# Side-chain requirements of a nanobody designed against RcsF

The target is the RcsF protein of Celerinatantimonas.

Target sequence: MKKTLLVRSVLLTATFLLSACSSQDYQVKSNLDPHNIKEYFKTSGVQVMSPHELLTHNYKVIGTIEGDSCQEKSNQPPADIVHARVDILNKAANRHADAVVFAHCISFPADNVCLSSVSCFAKAVKLLDK

Starting nanobody, numbered sequentially rather than by an antibody scheme: QVQLVESGGGLVRTGGSLRLSCAASGSTLSYSNVKWYRQAPGLQREWIATIDSSGSTQYASSVEGRFTGSRENEETVYLYLNNLEPEDTAVYYCEVSNERTLKIYWGQGTQVTVSS

Structure prediction before any mutation:
Amino acid sequence: MKKTLLVRSVLLTATFLLSACSSQDYQVKSNLDPHNIKEYFKTSGVQVMSPHELLTHNYKVIGTIEGDSCQEKSNQPPADIVHARVDILNKAANRHADAVVFAHCISFPADNVCLSSVSCFAKAVKLLDK
Amino acid sequence: QVQLVESGGGLVRTGGSLRLSCAASGSTLSYSNVKWYRQAPGLQREWIATIDSSGSTQYASSVEGRFTGSRENEETVYLYLNNLEPEDTAVYYCEVSNERTLKIYWGQGTQVTVSS
């Protein structure tokens, strides 16, 4: 009778532990959390304008911003304009710009740091007529 | 809100094939670059393929010749995985970056398991 009770307790405990181990296999890979939401929210305060759009406003130029994309390793994607321009928007937000006007982008050959790289430039402005 | 759903993962034998899909809900992929990454247990996430907004493709050397990306339509991109090996076992993710809005999204991933 004592042996039968111990076996039942051990079986129930083992089943519970197996379920717990399966749950631990879903350990969150933090890079999948909504990092995109933070980037979106951070850049949502800066408007992208064309040069013609900007001419319809009163504005003050606060500077030129360079944004960069660098492929450091072969298991990373090649550098691209979208990521370089997102870098501009983040930098523009940190400088409290109201808008940016994108200018040219330049691709660079490989060097000791980047297997591929792209730099983009933008004019950052404050709007005076808002 | 844009939601990305990867699908098409599963269990397959060595030498088998799978077709993964990356589908946007509530938006279009027309001005978007789609990148595929994978992450094996205990390893860093690695880039494996890009299908840009024009439909042009680039591949990491580890998968070139075996994997093929294509756009199905304005809402779906496929990644065809051929000649799968156990080393291809990983969670596969798509990333979508929109050229117009500059928004970047990630999916939740789809598991691919290749048995010997």

Every structure and outcome here is computed, from comparisons of predicted interfaces, and none is measured.

## Step 1. E99K and I104L

Two CDR3 residues change together: E99, which rests against target V82, reverses its charge, and I104, which meets target H83, becomes leucine. By the model, the variant is far less likely to bind than the starting nanobody, which remains the working design. The variant cannot be placed reliably, and the two effects cannot be separated.

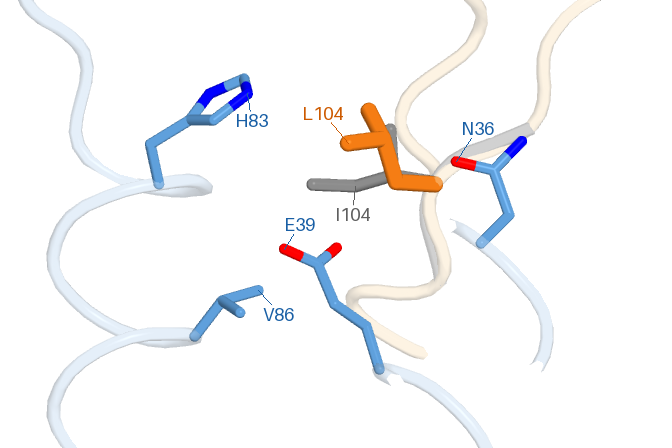
I104L laid onto the earlier pose, with the old side chain gray, the new one orange and target N36, E39, H83 and V86 blue. Only one of the repeated predictions is pictured each time, with dashes for its possible hydrogen bonds; only those that persist from model to model count as bonds in the text.

## Step 2. E99L

The glutamate against target V82 now changes alone, to leucine. The variant underperforms in silico and is set aside. No dependable binding geometry emerges. Although leucine seems a natural partner for valine, the charge or polarity of glutamate may matter more here.

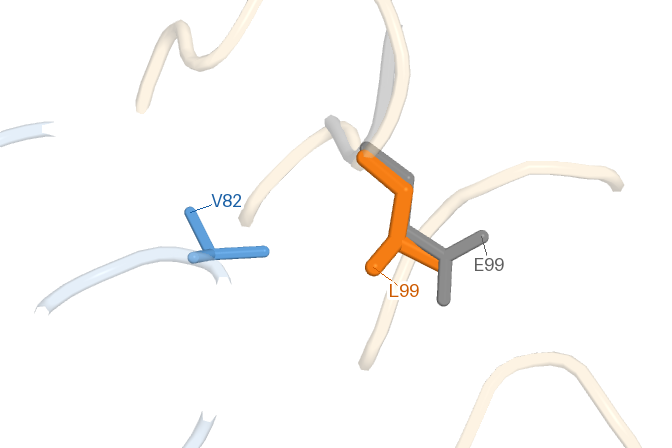
E99L beside target V82.

## Step 3. Q58W and Y105G

In CDR2, Q58, which lies on target P78, becomes tryptophan; in CDR3, Y105, which has no consistent target contact, becomes glycine. The modelled interface improves, and both substitutions enter the working design. The binder shifts and its I104 leaves target H83, while W58 stays on P78 and G105 finds no stable partner. Aromatic rings often stack well on proline, but either substitution could be responsible.

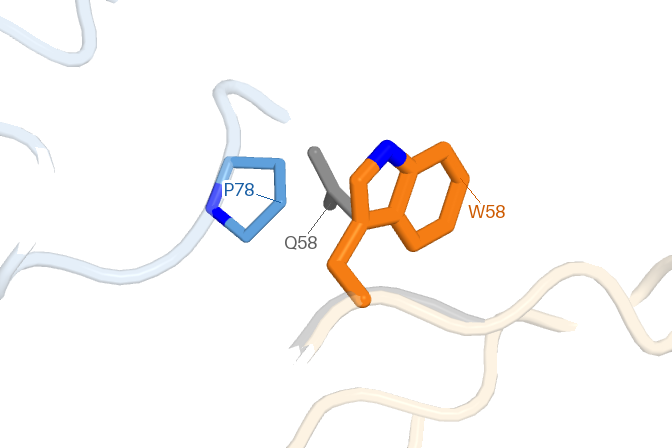
Q58W at target P78, with the old binder laid onto the new pose.

## Step 4. L102I

L102 of CDR3, nestled among target F41, V82, R85 and F102, is exchanged for isoleucine. The modelled interface deteriorates sharply, so leucine stays. The variant has no reliable pose, perhaps because moving the branch next to the backbone spoils the fit to this largely hydrophobic pocket.

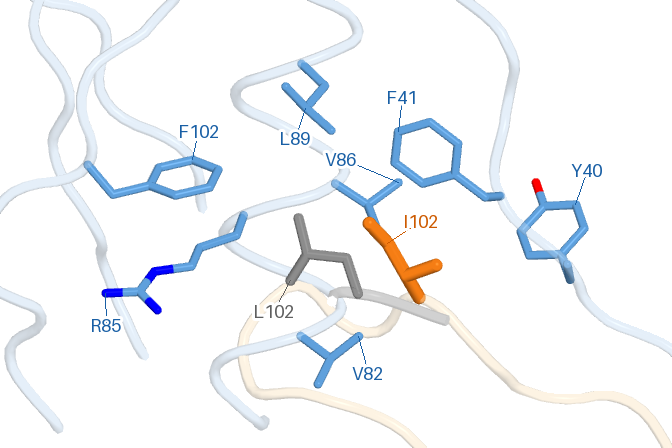
L102I laid onto the earlier pose, among target residues including F41, V82, R85 and F102.

## Step 5. N33Y

N33 in CDR1, which only grazes target D80 and V82, becomes tyrosine. The model rates this variant more likely to bind, and it becomes the working design. Y33 lies across target D80, I81 and V82 and hydrogen-bonds to the I81 backbone, suggesting that the longer side chain spans a gap. As the pose adjusts, binder E99 trades target V82 for I81 and a backbone hydrogen bond with R85, and binder L102 reaches target V86.

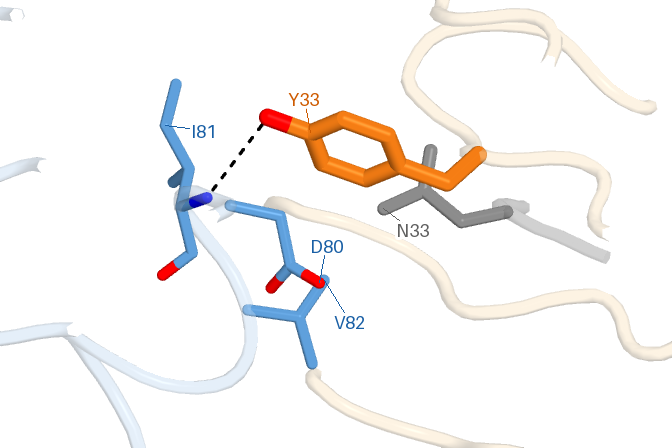
N33Y with target D80, I81 and V82.

## Step 6. K103W

Tryptophan replaces K103, a CDR3 residue with no lasting hold on the target. The variant outperforms the working design in silico and is carried forward. W103 settles against target N36, while the binder moves and its L102 releases target V86 and L89. The broad ring probably covers loop surface that lysine leaves unused.

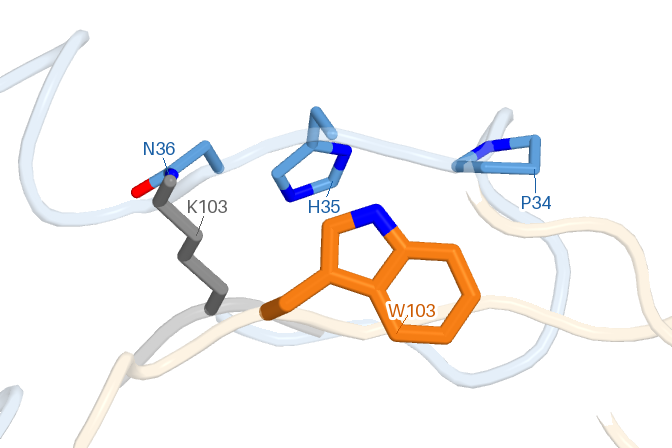
K103W alongside target P34, H35 and N36.

## Step 7. S97I

The small S97 of CDR3, in contact with target V82, becomes isoleucine. Predicted binding is much less likely, and serine is retained. The model finds no convincing arrangement for the complex, possibly because there is too little room for a branched side chain.

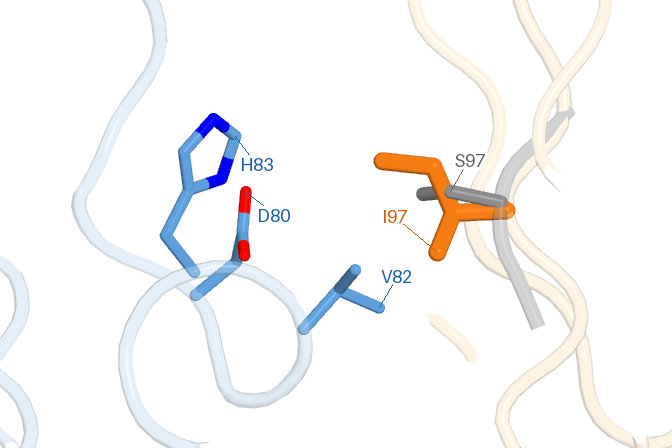
S97I laid onto the earlier pose, near target D80, V82 and H83.

## Step 8. E99F and T101Q

In CDR3, E99 touches target I81 and makes a backbone hydrogen bond with R85, while T101 brushes target N36 and K38. They become phenylalanine and glutamine, respectively. The pair underperforms by a wide margin in silico and is dropped. With no trustworthy pose and two simultaneous changes, the loss cannot be assigned to either.

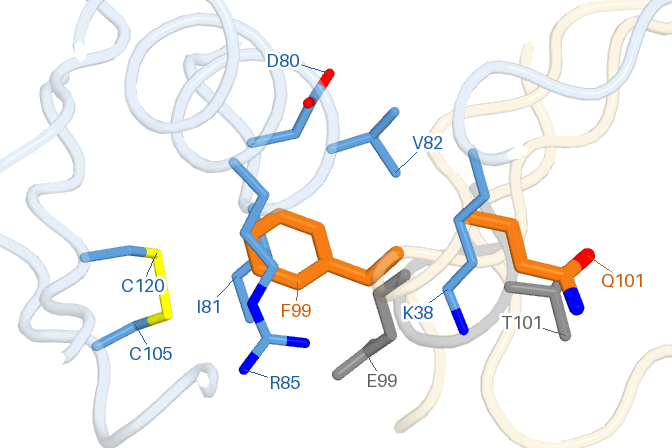
E99F and T101Q laid onto the earlier pose, with target residues including K38, I81, V82 and R85.

## Step 9. E99K

Lysine alone now replaces E99, the binder's link to target I81 and R85. The modelled interface deteriorates severely, and glutamate is kept. The variant cannot be docked with confidence. A negative charge plausibly suits the neighbourhood of target R85, which would fit both the loss with neutral leucine and the larger loss with lysine.

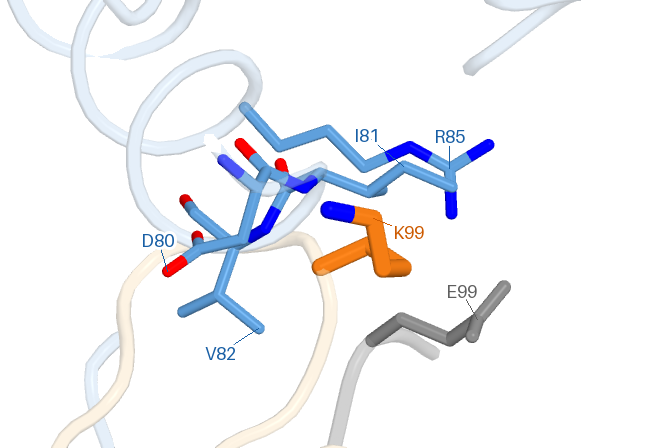
E99K laid onto the earlier pose, beside target D80, I81, V82 and R85.

## Step 10. W58K

W58, the CDR2 ring resting on target P78, becomes lysine. By the model, this variant is far less likely to bind, so tryptophan remains. In a shifted pose, K58 still touches P78 and binder L102 gains target L89. Mere contact with the proline seems insufficient, as a flexible, charged chain probably cannot stand in for a flat aromatic face.

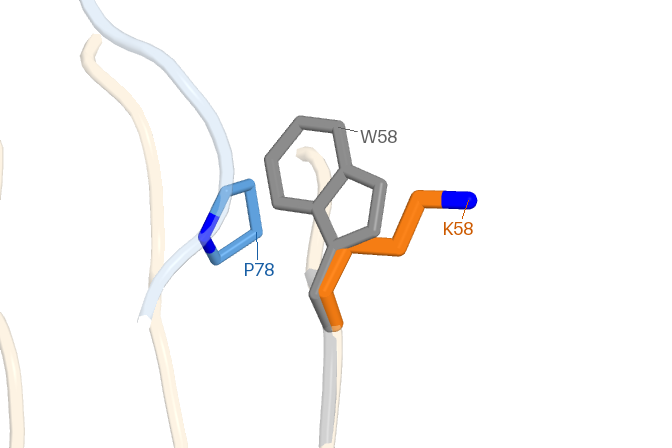
W58K at target P78, with the old binder laid onto the new pose.

## Step 11. Y33V

Valine replaces Y33 of CDR1, which covers target D80, I81 and V82 and bonds to the I81 backbone. The modelled interface deteriorates, and the working design is unchanged. V33 keeps no consistent target contact, although binder T50 picks up target P78. Like the original asparagine, valine appears too short to do the work of tyrosine.

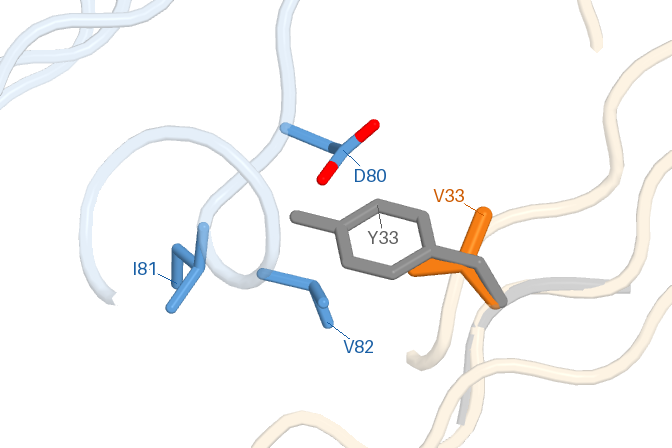
Y33V facing target D80, I81 and V82.

## Step 12. S97G

Glycine removes the side chain that binder S97 places against target V82. This substitution underperforms in silico and is not adopted. G97 hardly reaches V82, and the binder shifts: its Y33 loses both packing and hydrogen bond at target I81, while E99 gains target V82 and L102 gains target V86 and L89. Serine may act as a small spacer that keeps its neighbours in register.

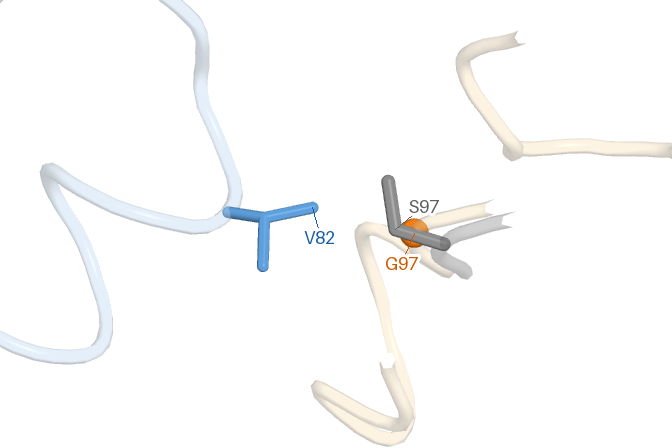
S97G next to target V82.

## Step 13. G105T

G105 in CDR3, at the edge of contact with target P34, becomes threonine. The modelled interface improves, and T105 joins the working design. Threonine itself only skims P34, and the gains lie in the framework: binder R45 hydrogen-bonds to the backbone of target S30, and both R45 and Y93 meet target L32. The effect is probably indirect, perhaps through a backbone less flexible than glycine's.

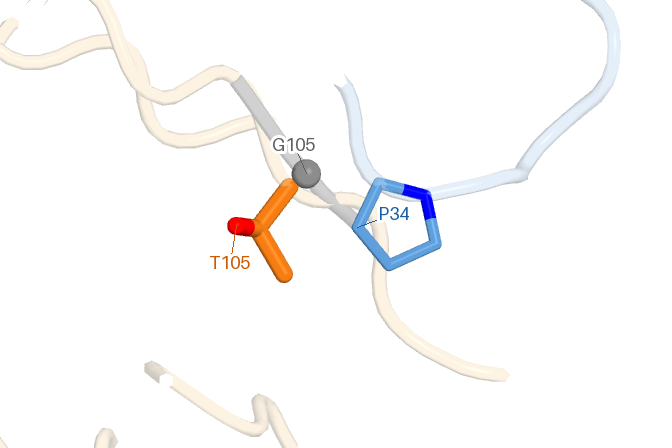
G105T near target P34.

## Step 14. T101V

T101 of CDR3, lightly touching target K38, becomes valine, exchanging a hydroxyl for a methyl group. In silico the variant underperforms heavily, so threonine stays. V101 has no steady partner, and the pose changes: binder L102 gains target F41, but R45 and Y93 lose their hold on the target's S30 and L32 stretch. The faint contact at position 101 does not explain so large a loss.

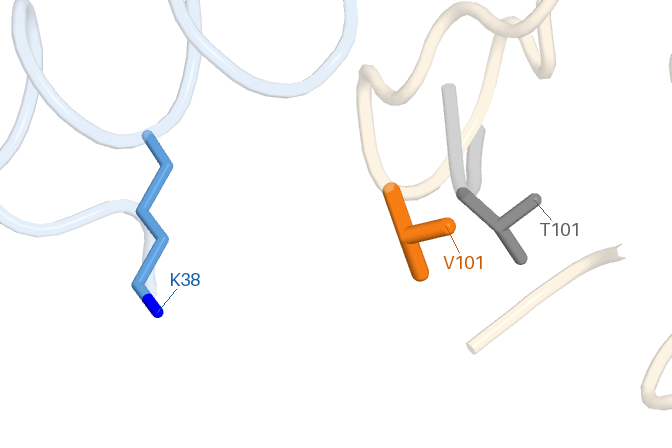
T101V near target K38.

## Step 15. S97E

Glutamate takes the place of binder S97 against target V82. The model makes binding far less likely, and the substitution is discarded. No well-defined complex is predicted. Crowding could account for this result as for isoleucine, and repulsion from nearby target D80 may add to it.

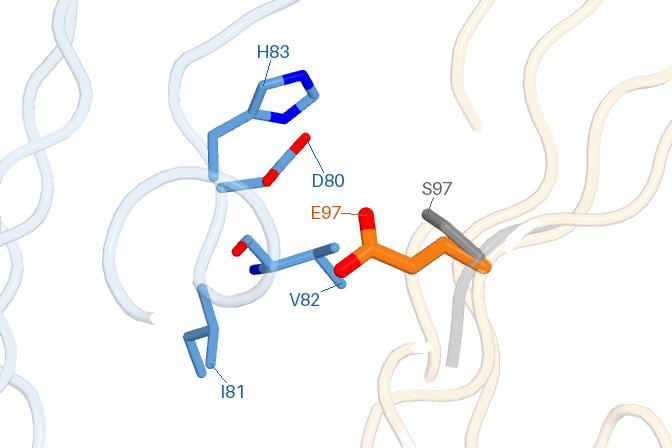
S97E laid onto the earlier pose, with target D80, I81, V82 and H83.

## Step 16. I104S

I104 of CDR3 now lies against target V28, H35 and I37 and shares a main-chain hydrogen bond with H35. When it becomes serine, the modelled interface deteriorates, so isoleucine is retained. S104 holds only target I37, the binder shifts, and the R45 and Y93 framework contacts disappear. Hydrophobic bulk here probably fastens CDR3 along the target loop.

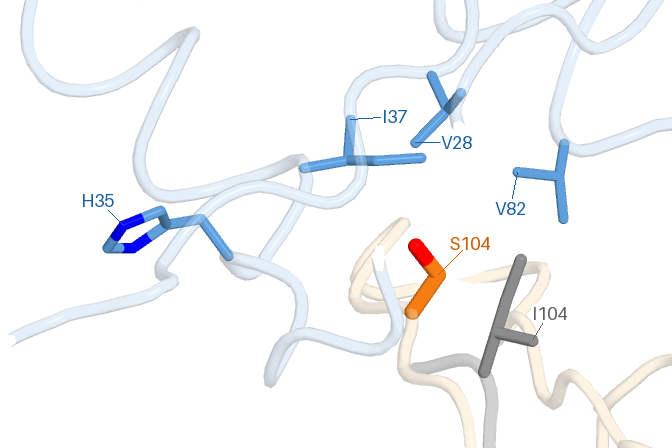
I104S among target V28, H35, I37 and V82.

## Step 17. L102F

Binder L102, which contacts target K38, V82, R85 and F102 and pairs its backbone with that of target I37, becomes phenylalanine. The variant is much less likely to bind, by the model, and is rejected. Its placement is uncertain. Taken with the isoleucine result, this suggests that the pocket selects for leucine's shape as well as its hydrophobicity.

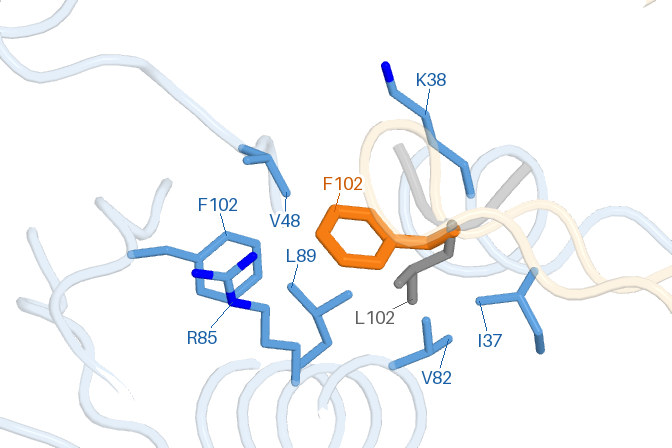
L102F among target residues including I37, K38, V82, R85 and F102.

## Step 18. W103L

Leucine replaces W103 of CDR3, which spreads over target P34, H35 and N36. The variant underperforms in silico, leaving tryptophan in place. L103 merely brushes target P34 and K38, and the R45 and Y93 framework contacts are lost, although binder L102 gains target L89. Neither leucine nor lysine seems broad enough to cover this loop.

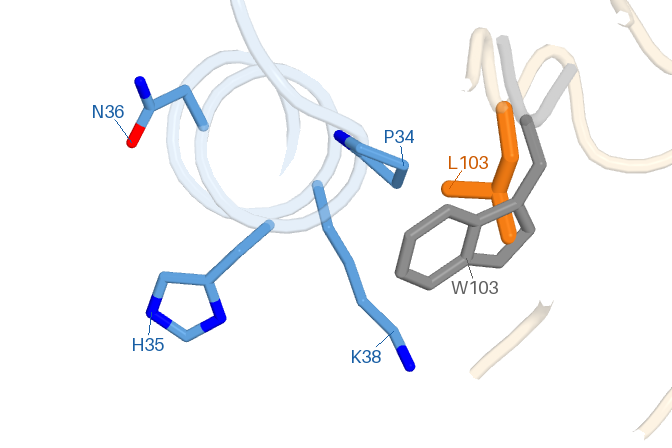
W103L with target P34, H35, N36 and K38.

## The resulting design and what the target favors

The best design is the one reached in step 13, carrying N33Y, Q58W, K103W and Y105T, the last by way of glycine. Its interface is confidently predicted, and by the model it is far more likely to bind than the starting nanobody.

Final sequence: QVQLVESGGGLVRTGGSLRLSCAASGSTLSYSYVKWYRQAPGLQREWIATIDSSGSTWYASSVEGRFTGSRENEETVYLYLNNLEPEDTAVYYCEVSNERTLWITWGQGTQVTVSS

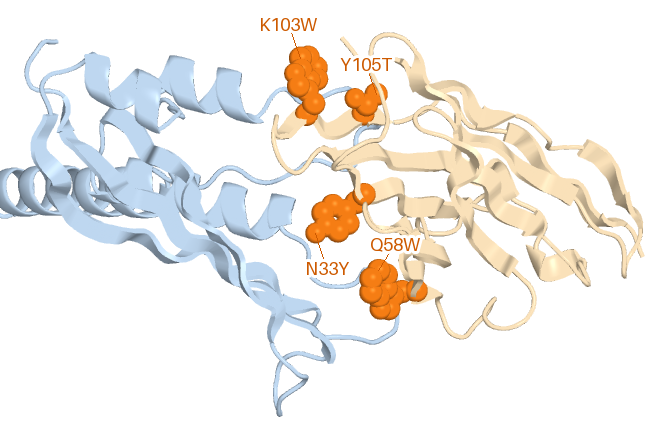
The final complex, with the target pale blue, the binder pale orange and side chains that differ from the start shown as orange spheres.

The predictions favor large aromatic side chains at three binder positions: Y33 across target D80 to V82, W58 on target P78, and W103 over target P34 to N36. Beside W103, they favor leucine at 102 and a hydrophobic residue such as isoleucine at 104, both of which also pair their backbones with the target's. Elsewhere in CDR3 they prefer a small serine at 97, an acidic glutamate at 99 near target R85, and threonines at 101 and 105, whose value direct contacts do not explain.

Several unvaried binder residues also carry the modelled interface. K35 forms a salt bridge with target D80, W47 covers target N75 to P78, R100 makes a backbone hydrogen bond with target K38, and R45, Y93 and W106 gather around target L32.

The predictions disfavor lysine at binder positions 58 and 99, enlarging or removing the side chain at 97, and smaller residues at 33, 103 and 104. They also warn against seemingly conservative substitutions, since L102I, L102F and T101V each bring a large computed loss.